# Mutating a minibinder against a halobacterial L-rhamnose mutarotase

An arginine stands out among the glutamates on one helix of L-rhamnose mutarotase from Halobacteria. That helical surface and a long, acidic loop beside it form the site for a 94-residue helical minibinder. All the structures and outcomes here are model-based predictions, and none has been tested experimentally.

Target sequence: MVTEDTDHDRIAMIQHLDPDRVDDYLEAHENVPEAVSEQMRASGVETFELFVEDDLSIGYLEVADFERFTEEYSDNPECEAWEREVGEYKRSGVETDDAEIPTMDHVWSLKDATE

Starting binder: GEELKEEMLEILEDYREYGHPDFSFLYMIMKRIFNKALEGLDNPELREELSEKFKESFKEFAKKADEADPEQRKEVYEEFLEKLREYFDIIEAQ

A model of the two together, with the target as the first chain:
């Protein structure tokens, strides 16, 4: 039987950083506000991993309902303040061509590999 | 209604002070507020129509705002605010 872990949305998000501000982005994530982590958990986020290489940031998350998460997250003033801070370190031009956060197709999962 | 419109205006004013904000996150916030305003409509087709118009208006706004210098940015924000006022007028007329 499929467990609830396989019922979660699995999302990979791509964000481009300002090449001159990558160190600021990394430094900011050394002390992510506790209120941000608490909101993520309250909104059903089970996993959130952030990977950075050069000016590319990739976020992988597993969440019960991605749309609900984004709505609740953006309704929290402490999350909004956090996102405004880290947003200064991102390259803005790429995101303005698409209103939505760029996501990647999920193509394969070891957890789902069954016969 | 008026409270949701005022909330969107305040958020846009805050973001106007930033040079190149994260427009994807701004969209997430604005979409949340606008969707709350659409919840008052008992017309699924109008909800979808206004949702699409909002999305397209935001994309145009974000592109113009990203390209604008500080003086132009004020006009770009005001243009978007006028579009939002139009959408709220339609919502309130229902």
């Amino acid at each position: 039987m499929v467990t609830e872990d396989t019922d979660h949305d699995r999302i990979a998000m791509i964000q481009h950083l300002d090449p001159d501000r990558v160190d600021d982005y990394l430094e900011a994530h050394e002390n992510v506000p506790e209120a941000v982590s608490e909101q993520m958990r309250a909104s059903g986020v089970e996993t959130f991993e952030l990977f950075v290489e050069d000016d590319l940031s990739i976020g992988y998350l597993e969440v019960a309902d991605f749309e609900r998460f984004t709505e609740e997250y953006s309704d929290n003033p402490e999350c909004e303040a956090w996102e405004r801070e880290v947003g200064e370190y991102k390259r803005s031009g790429v995101e303005t061509d698409d209103a939505e956060i760029p996501t990647m197709d999920h193509v394969w999962s070891l957890k789902d590999a069954t016969e | 209604g008026e409270e949701l419109k005022e909330e969107m205006l305040e958020i846009l004013e805050d973001y106007r002070e930033y040079g190149h904000p994260d427009f994807s996150f701004l969209y997430m916030i604005m979409k949340r507020i606008f969707n709350k305003a659409l919840e008052g409509l008992d017309n699924p087709e109008l909800r979808e129509e206004l949702s699409e118009k909002f999305k397209e208006s935001f994309k145009e706004f974000a592109k113009k705002a990203d390209e604008a210098d500080p003086e132009q940015r004020k006009e770009v924000y005001e243009e978007f605010l006028e579009k939002l006022r139009e959408y709220f007028d339609i919502i309130e007329a229902q």

The binder's second helix lies across the site, supported by its first and third. Each mutant changes one binder residue and is compared with the parent sequence, meaning the best design so far.

## His20 to Lys

Predicted affinity for the target falls after mutating His20 to Lys. This loop histidine rests against target Ser92, whereas the mutant has no reliable docked position. A flexible, positive side chain may be a poor replacement for a compact ring near target Lys90.

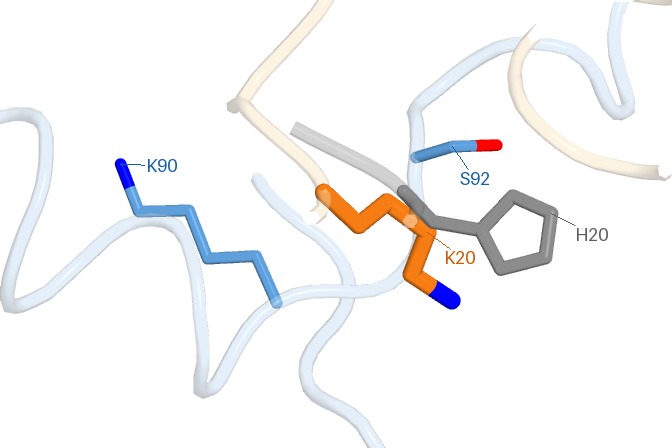
His20 to Lys beside target Lys90 and Ser92, with the old side chain gray, the new one orange and target residues blue. Dashes in these pictures mark polar contacts in a single prediction; the text goes by what most predictions agree on, which may be fewer bonds.

## Tyr15 to Phe

When Tyr15 to Phe is introduced, modelled binding declines. Tyr15, on the first helix, lies against target Arg84, and the mutant cannot be placed with confidence. Phenylalanine keeps the ring, which suggests that the hydroxyl matters on this charged surface.

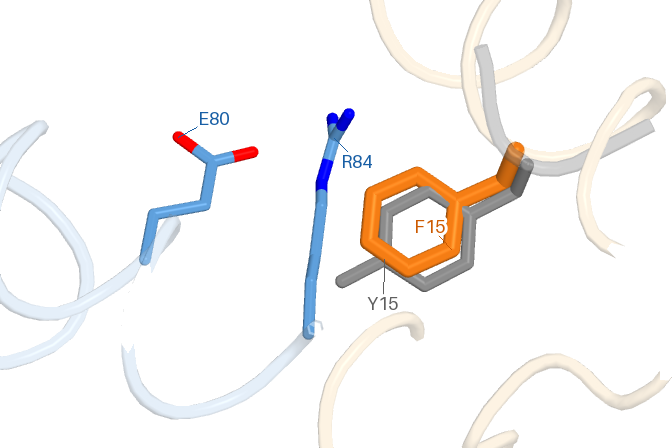
Tyr15 to Phe, overlaid on the parent's pose, with target Glu80 and Arg84.

## Lys36 to His

In complex with the target, the Lys36 to His mutant is predicted to bind less favorably than the parent sequence. Its placement is uncertain, and Lys36, on the second helix, has no lasting target contact to lose. The contacts leave this unexplained, though positive charge may help near an acidic target.

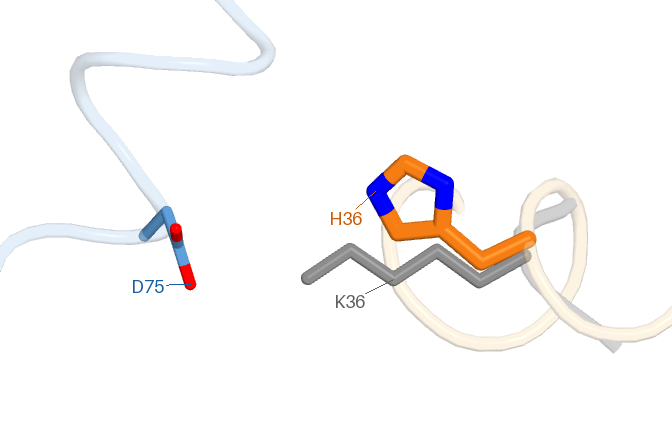
Lys36 to His, overlaid on the parent's pose, with target Asp75.

## Ser24 to Tyr

With Ser24 changed to Tyr, the design is predicted to rank far above the parent sequence. The serine, early in the second helix, touches only target Ile101. Tyrosine nestles against target Gly93, Ala99, Glu100, Ile101 and Pro102, and hydrogen bonds to Glu95 and Thr96. A large ring with a polar tip seems to fill space in this loop that serine leaves empty.

Elsewhere, binder Phe23 gains a backbone-to-backbone hydrogen bond with target Ser92, and binder Lys55 forms a salt bridge with target Asp98. Despite binder Glu7 now approaching the like-charged target Asp75, this mutant becomes the parent sequence.

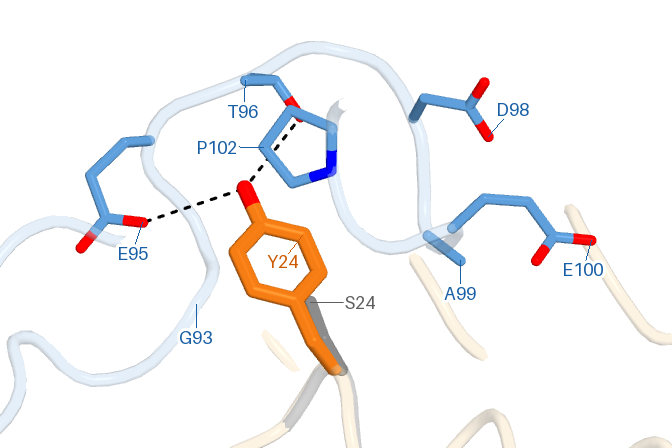
Ser24 to Tyr among target Gly93, Glu95, Thr96, Ala99, Glu100 and Pro102.

## Lys63 to Ser

The Lys63 to Ser substitution reduces predicted affinity. Lys63 reaches from the third helix to form a salt bridge with target Asp97, while the short, neutral serine makes no persistent contact. Binder Phe23 also loses its backbone bond to target Ser92, so the lysine may help hold the target loop in position.

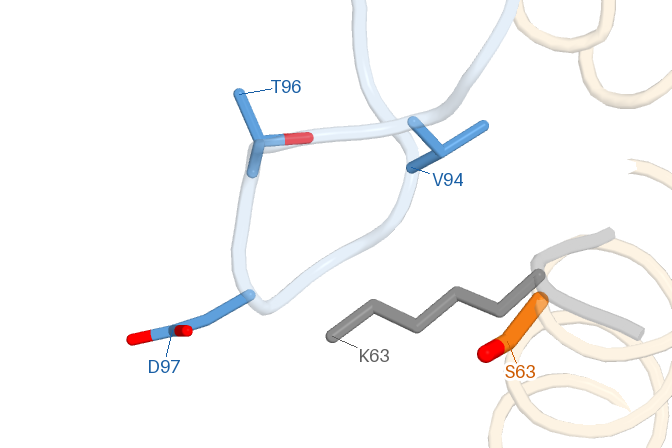
Lys63 to Ser with target Val94, Thr96 and Asp97.

## Phe25 to Val

Computed affinity drops sharply after mutating Phe25 to Val. From the second helix, Phe25 presses against target Tyr73, Ser74, Glu80 and Glu83. With valine, no convincing complex emerges. The smaller side chain probably cannot span this patch, and its branching is also less suited to a helix.

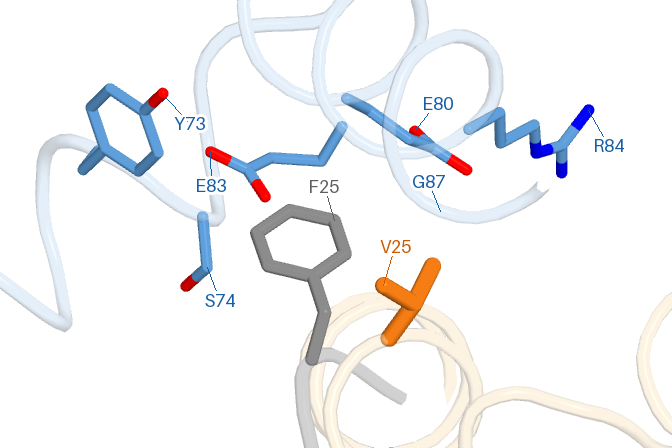
Phe25 to Val with target Tyr73, Ser74, Glu80 and Glu83.

## Tyr24 to His

When Tyr24 to His is introduced, predicted binding holds about steady. Histidine covers the same target residues and keeps a hydrogen bond to Thr96. It gives up the bond to target Glu95 but bonds to the backbone of Gly93, Asp98, Ala99 and Glu100. Either polar ring appears to suit the loop, and the parent sequence keeps tyrosine.

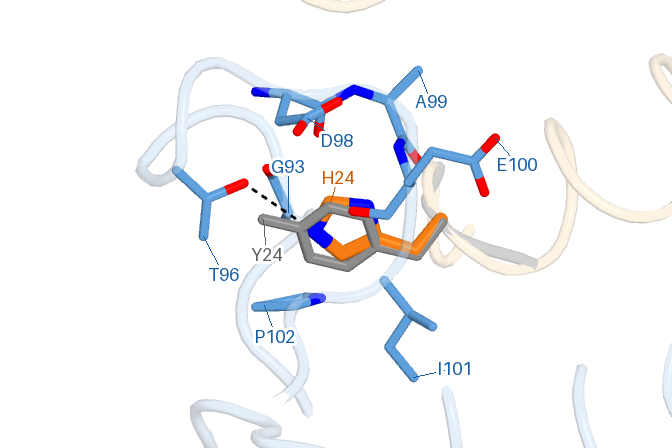
Tyr24 to His with target Gly93, Thr96, Asp98, Ala99 and Glu100.

## Phe58 to Val

The Phe58 to Val mutant is expected to bind much less favorably than the parent sequence. Phe58, on the third helix, touches target Ala99, and the mutant finds no dependable binding position. The loss seems large for so modest a contact, so the ring may also support the binder's own fold.

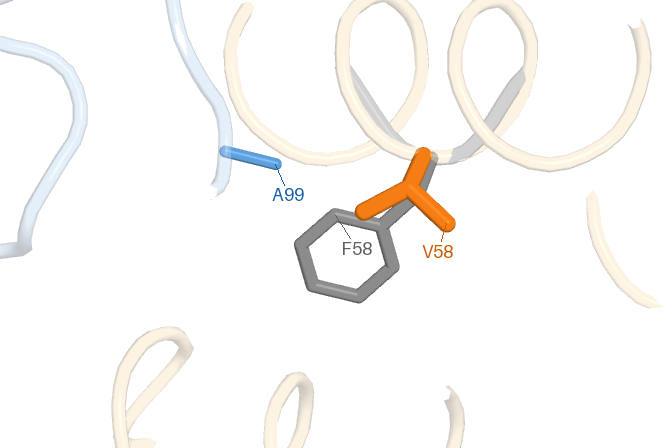
Phe58 to Val, overlaid on the parent's pose, with target Ala99.

## Arg32 to Gln

With Arg32 changed to Gln, the design likely ranks far below the parent sequence as a binder. Arg32, on the second helix, forms a salt bridge with target Asp75 and hydrogen bonds to Ser74 and the backbone of Glu71 and Ser74. Glutamine merely rests against target Glu71. Shorter and uncharged, it apparently cannot sustain that network.

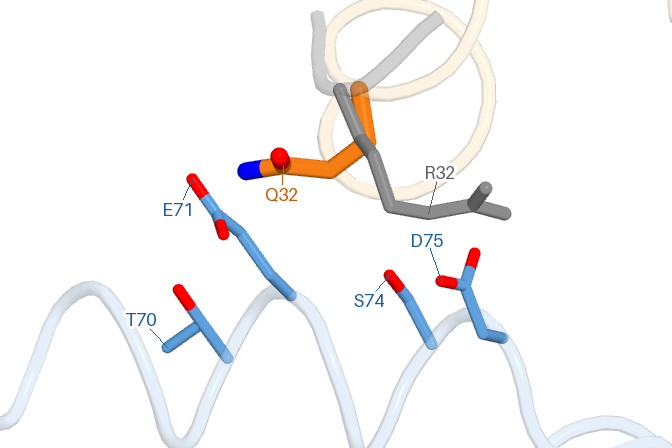
Arg32 to Gln with target Glu71, Ser74 and Asp75.

## Pro21 to Val

The Pro21 to Val substitution enhances predicted affinity. Both residues only graze target Ser92 from the binder's loop, but neighboring His20 now hydrogen bonds to the backbone of target Gly87 and Lys90 and leans on Glu88. Removing proline's rigid ring may let the loop settle against the target. Val21 joins Tyr24 in the new parent sequence.

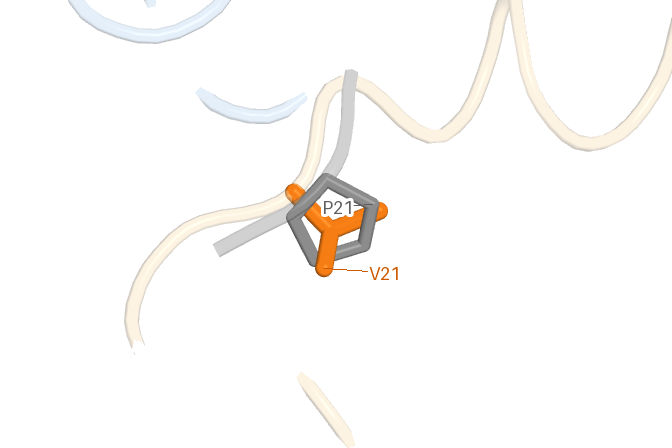
Pro21 to Val, with no target residue close enough to draw.

## Phe25 to Tyr

Modelled affinity is reduced after mutating Phe25 to Tyr. The ring still meets target Tyr73, Glu80 and Glu83 but no longer Ser74, and binder Tyr15 and Ile29 lose their contacts with target Glu80. Together with the valine result, this suggests a close fit that needs a full ring yet accommodates an added hydroxyl poorly.

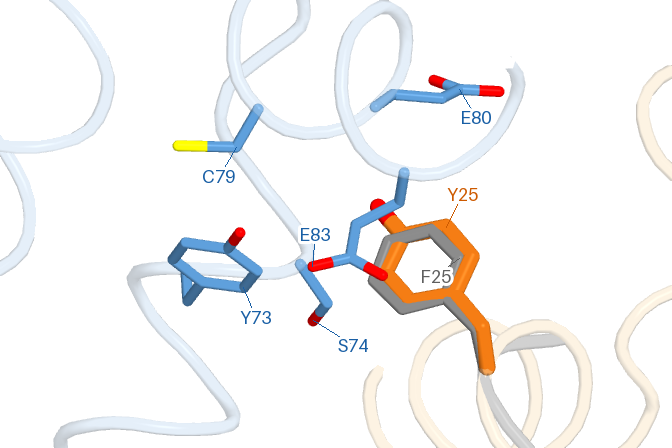
Phe25 to Tyr with target Tyr73, Ser74, Glu80 and Glu83.

## Glu79 to Gln

When Glu79 to Gln is introduced, computed binding barely changes. Neither side chain engages the target from this spot on the fourth helix, which probably explains why removing the charge matters so little. The parent sequence keeps Glu79.

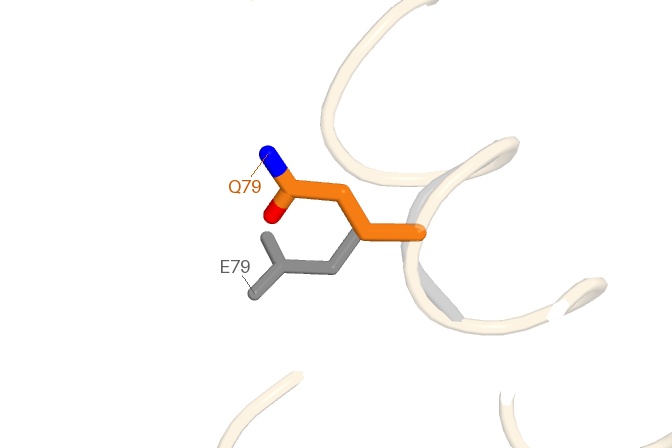
Glu79 to Gln, with no target residue close enough to draw.

## Phe23 to Arg

In the modelled complex, the Phe23 to Arg mutant is predicted to bind far less favorably than the parent sequence. At the start of the second helix, Phe23 lies against target Ser92 and Val94 and shares a backbone hydrogen bond with Ser92. Arginine keeps none of this, and binder Tyr24 loses a hydrogen bond to target Thr96. Even on an acidic target, this spot seems to favor a ring over a positive charge.

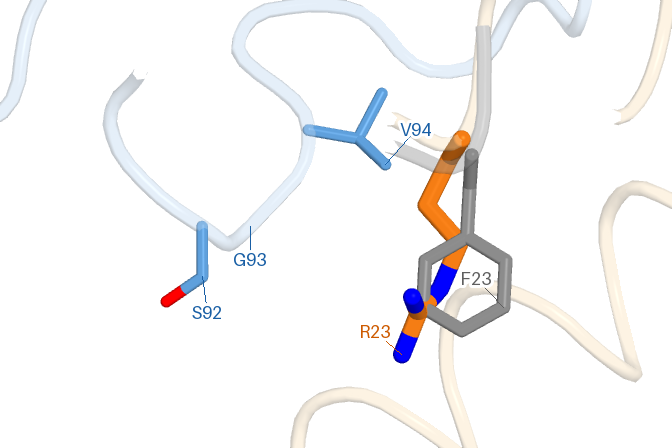
Phe23 to Arg with target Ser92, Gly93 and Val94.

## Phe23 to Tyr

With Phe23 changed to Tyr, the design is expected to rank alongside the parent sequence. Tyrosine preserves both the packing against target Ser92 and Val94 and the backbone bond. The ring appears to be what counts, with the hydroxyl tolerated but adding nothing. Phe23 stays.

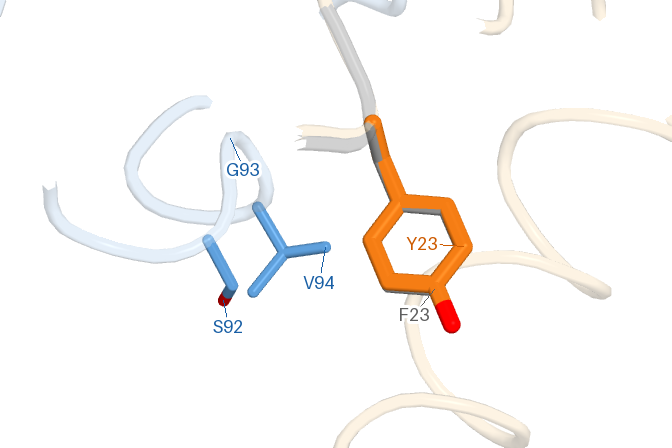
Phe23 to Tyr with target Ser92, Gly93 and Val94.

## Tyr18 to Gln

The Tyr18 to Gln substitution is roughly neutral for predicted affinity. This loop tyrosine lies against target Arg84 and hydrogen bonds to it, while glutamine only brushes Arg84 and Glu88. Those tyrosine contacts seem to contribute little, although the parent sequence retains them.

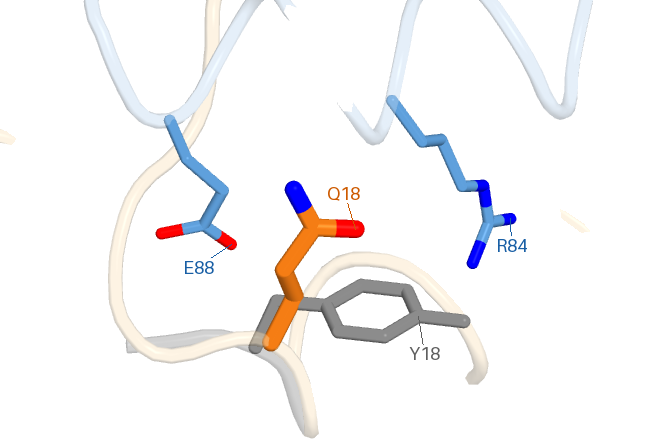
Tyr18 to Gln with target Arg84 and Glu88.

## Tyr24 to His, alongside Val21

Predicted affinity is again essentially unchanged after mutating Tyr24 to His, now with Val21 present. Histidine keeps the loop packing and a hydrogen bond to target Thr96, and trades the Glu95 bond for bonds to the backbone of target Gly93, Ala99 and Glu100. The exchange looks even, and Tyr24 remains.

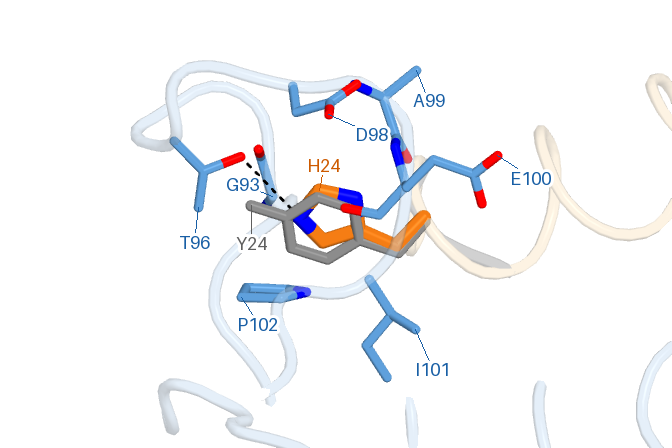
Tyr24 to His with target Gly93, Thr96, Ala99 and Glu100.

## Asp66 to Asn

When Asp66 to Asn is introduced, modelled binding weakens. Both side chains hydrogen bond to target Ser92 from the third helix, but asparagine rests against Ser92 and Gly93 instead of Val94. Binder Phe23 loses its backbone bond and its packing against target Ser92 and Val94. New contacts from binder Val21 and Tyr24 apparently fail to make up for this rearrangement.

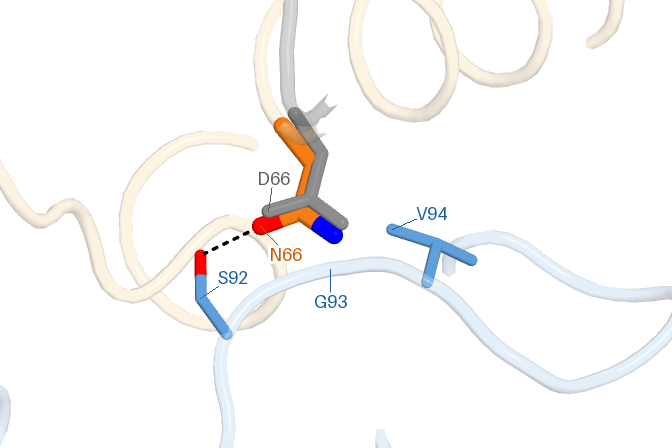
Asp66 to Asn with target Ser92, Gly93 and Val94.

## What this target wants from a binder

The best design carries Ser24 to Tyr and Pro21 to Val. It is predicted to bind far better than the starting binder, with a confidently modelled interface.

Final binder: GEELKEEMLEILEDYREYGHVDFYFLYMIMKRIFNKALEGLDNPELREELSEKFKESFKEFAKKADEADPEQRKEVYEEFLEKLREYFDIIEAQ

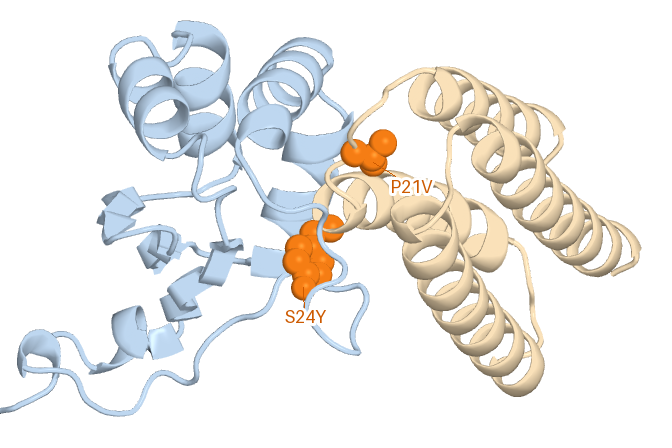
The final complex, with the target pale blue, the binder pale orange and the changed side chains, Val21 and Tyr24, as orange spheres.

Against the target's long loop, the predictions favor a polar ring, Tyr or His, at binder position 24, and Phe or Tyr at 23. Binder Lys63 supplies a positive partner for target Asp97, while Asp is preferred over Asn at binder position 66, beside target Ser92.

Against the target's helices, they favor binder Phe25 for close packing, Arg32 for its network around target Ser74 and Asp75, and Tyr15 with its hydroxyl intact. In the binder's loop, His is preferred over Lys at 20, and Val over Pro at 21. Binder Lys36 and Phe58 are worth keeping for less certain reasons, while positions 18 and 79 tolerate glutamine.

The changes to avoid, by these predictions, are shrinking the rings at binder positions 25 and 58, adding a hydroxyl at 25, placing arginine at 23, and neutralizing the charges at 32, 63 or 66.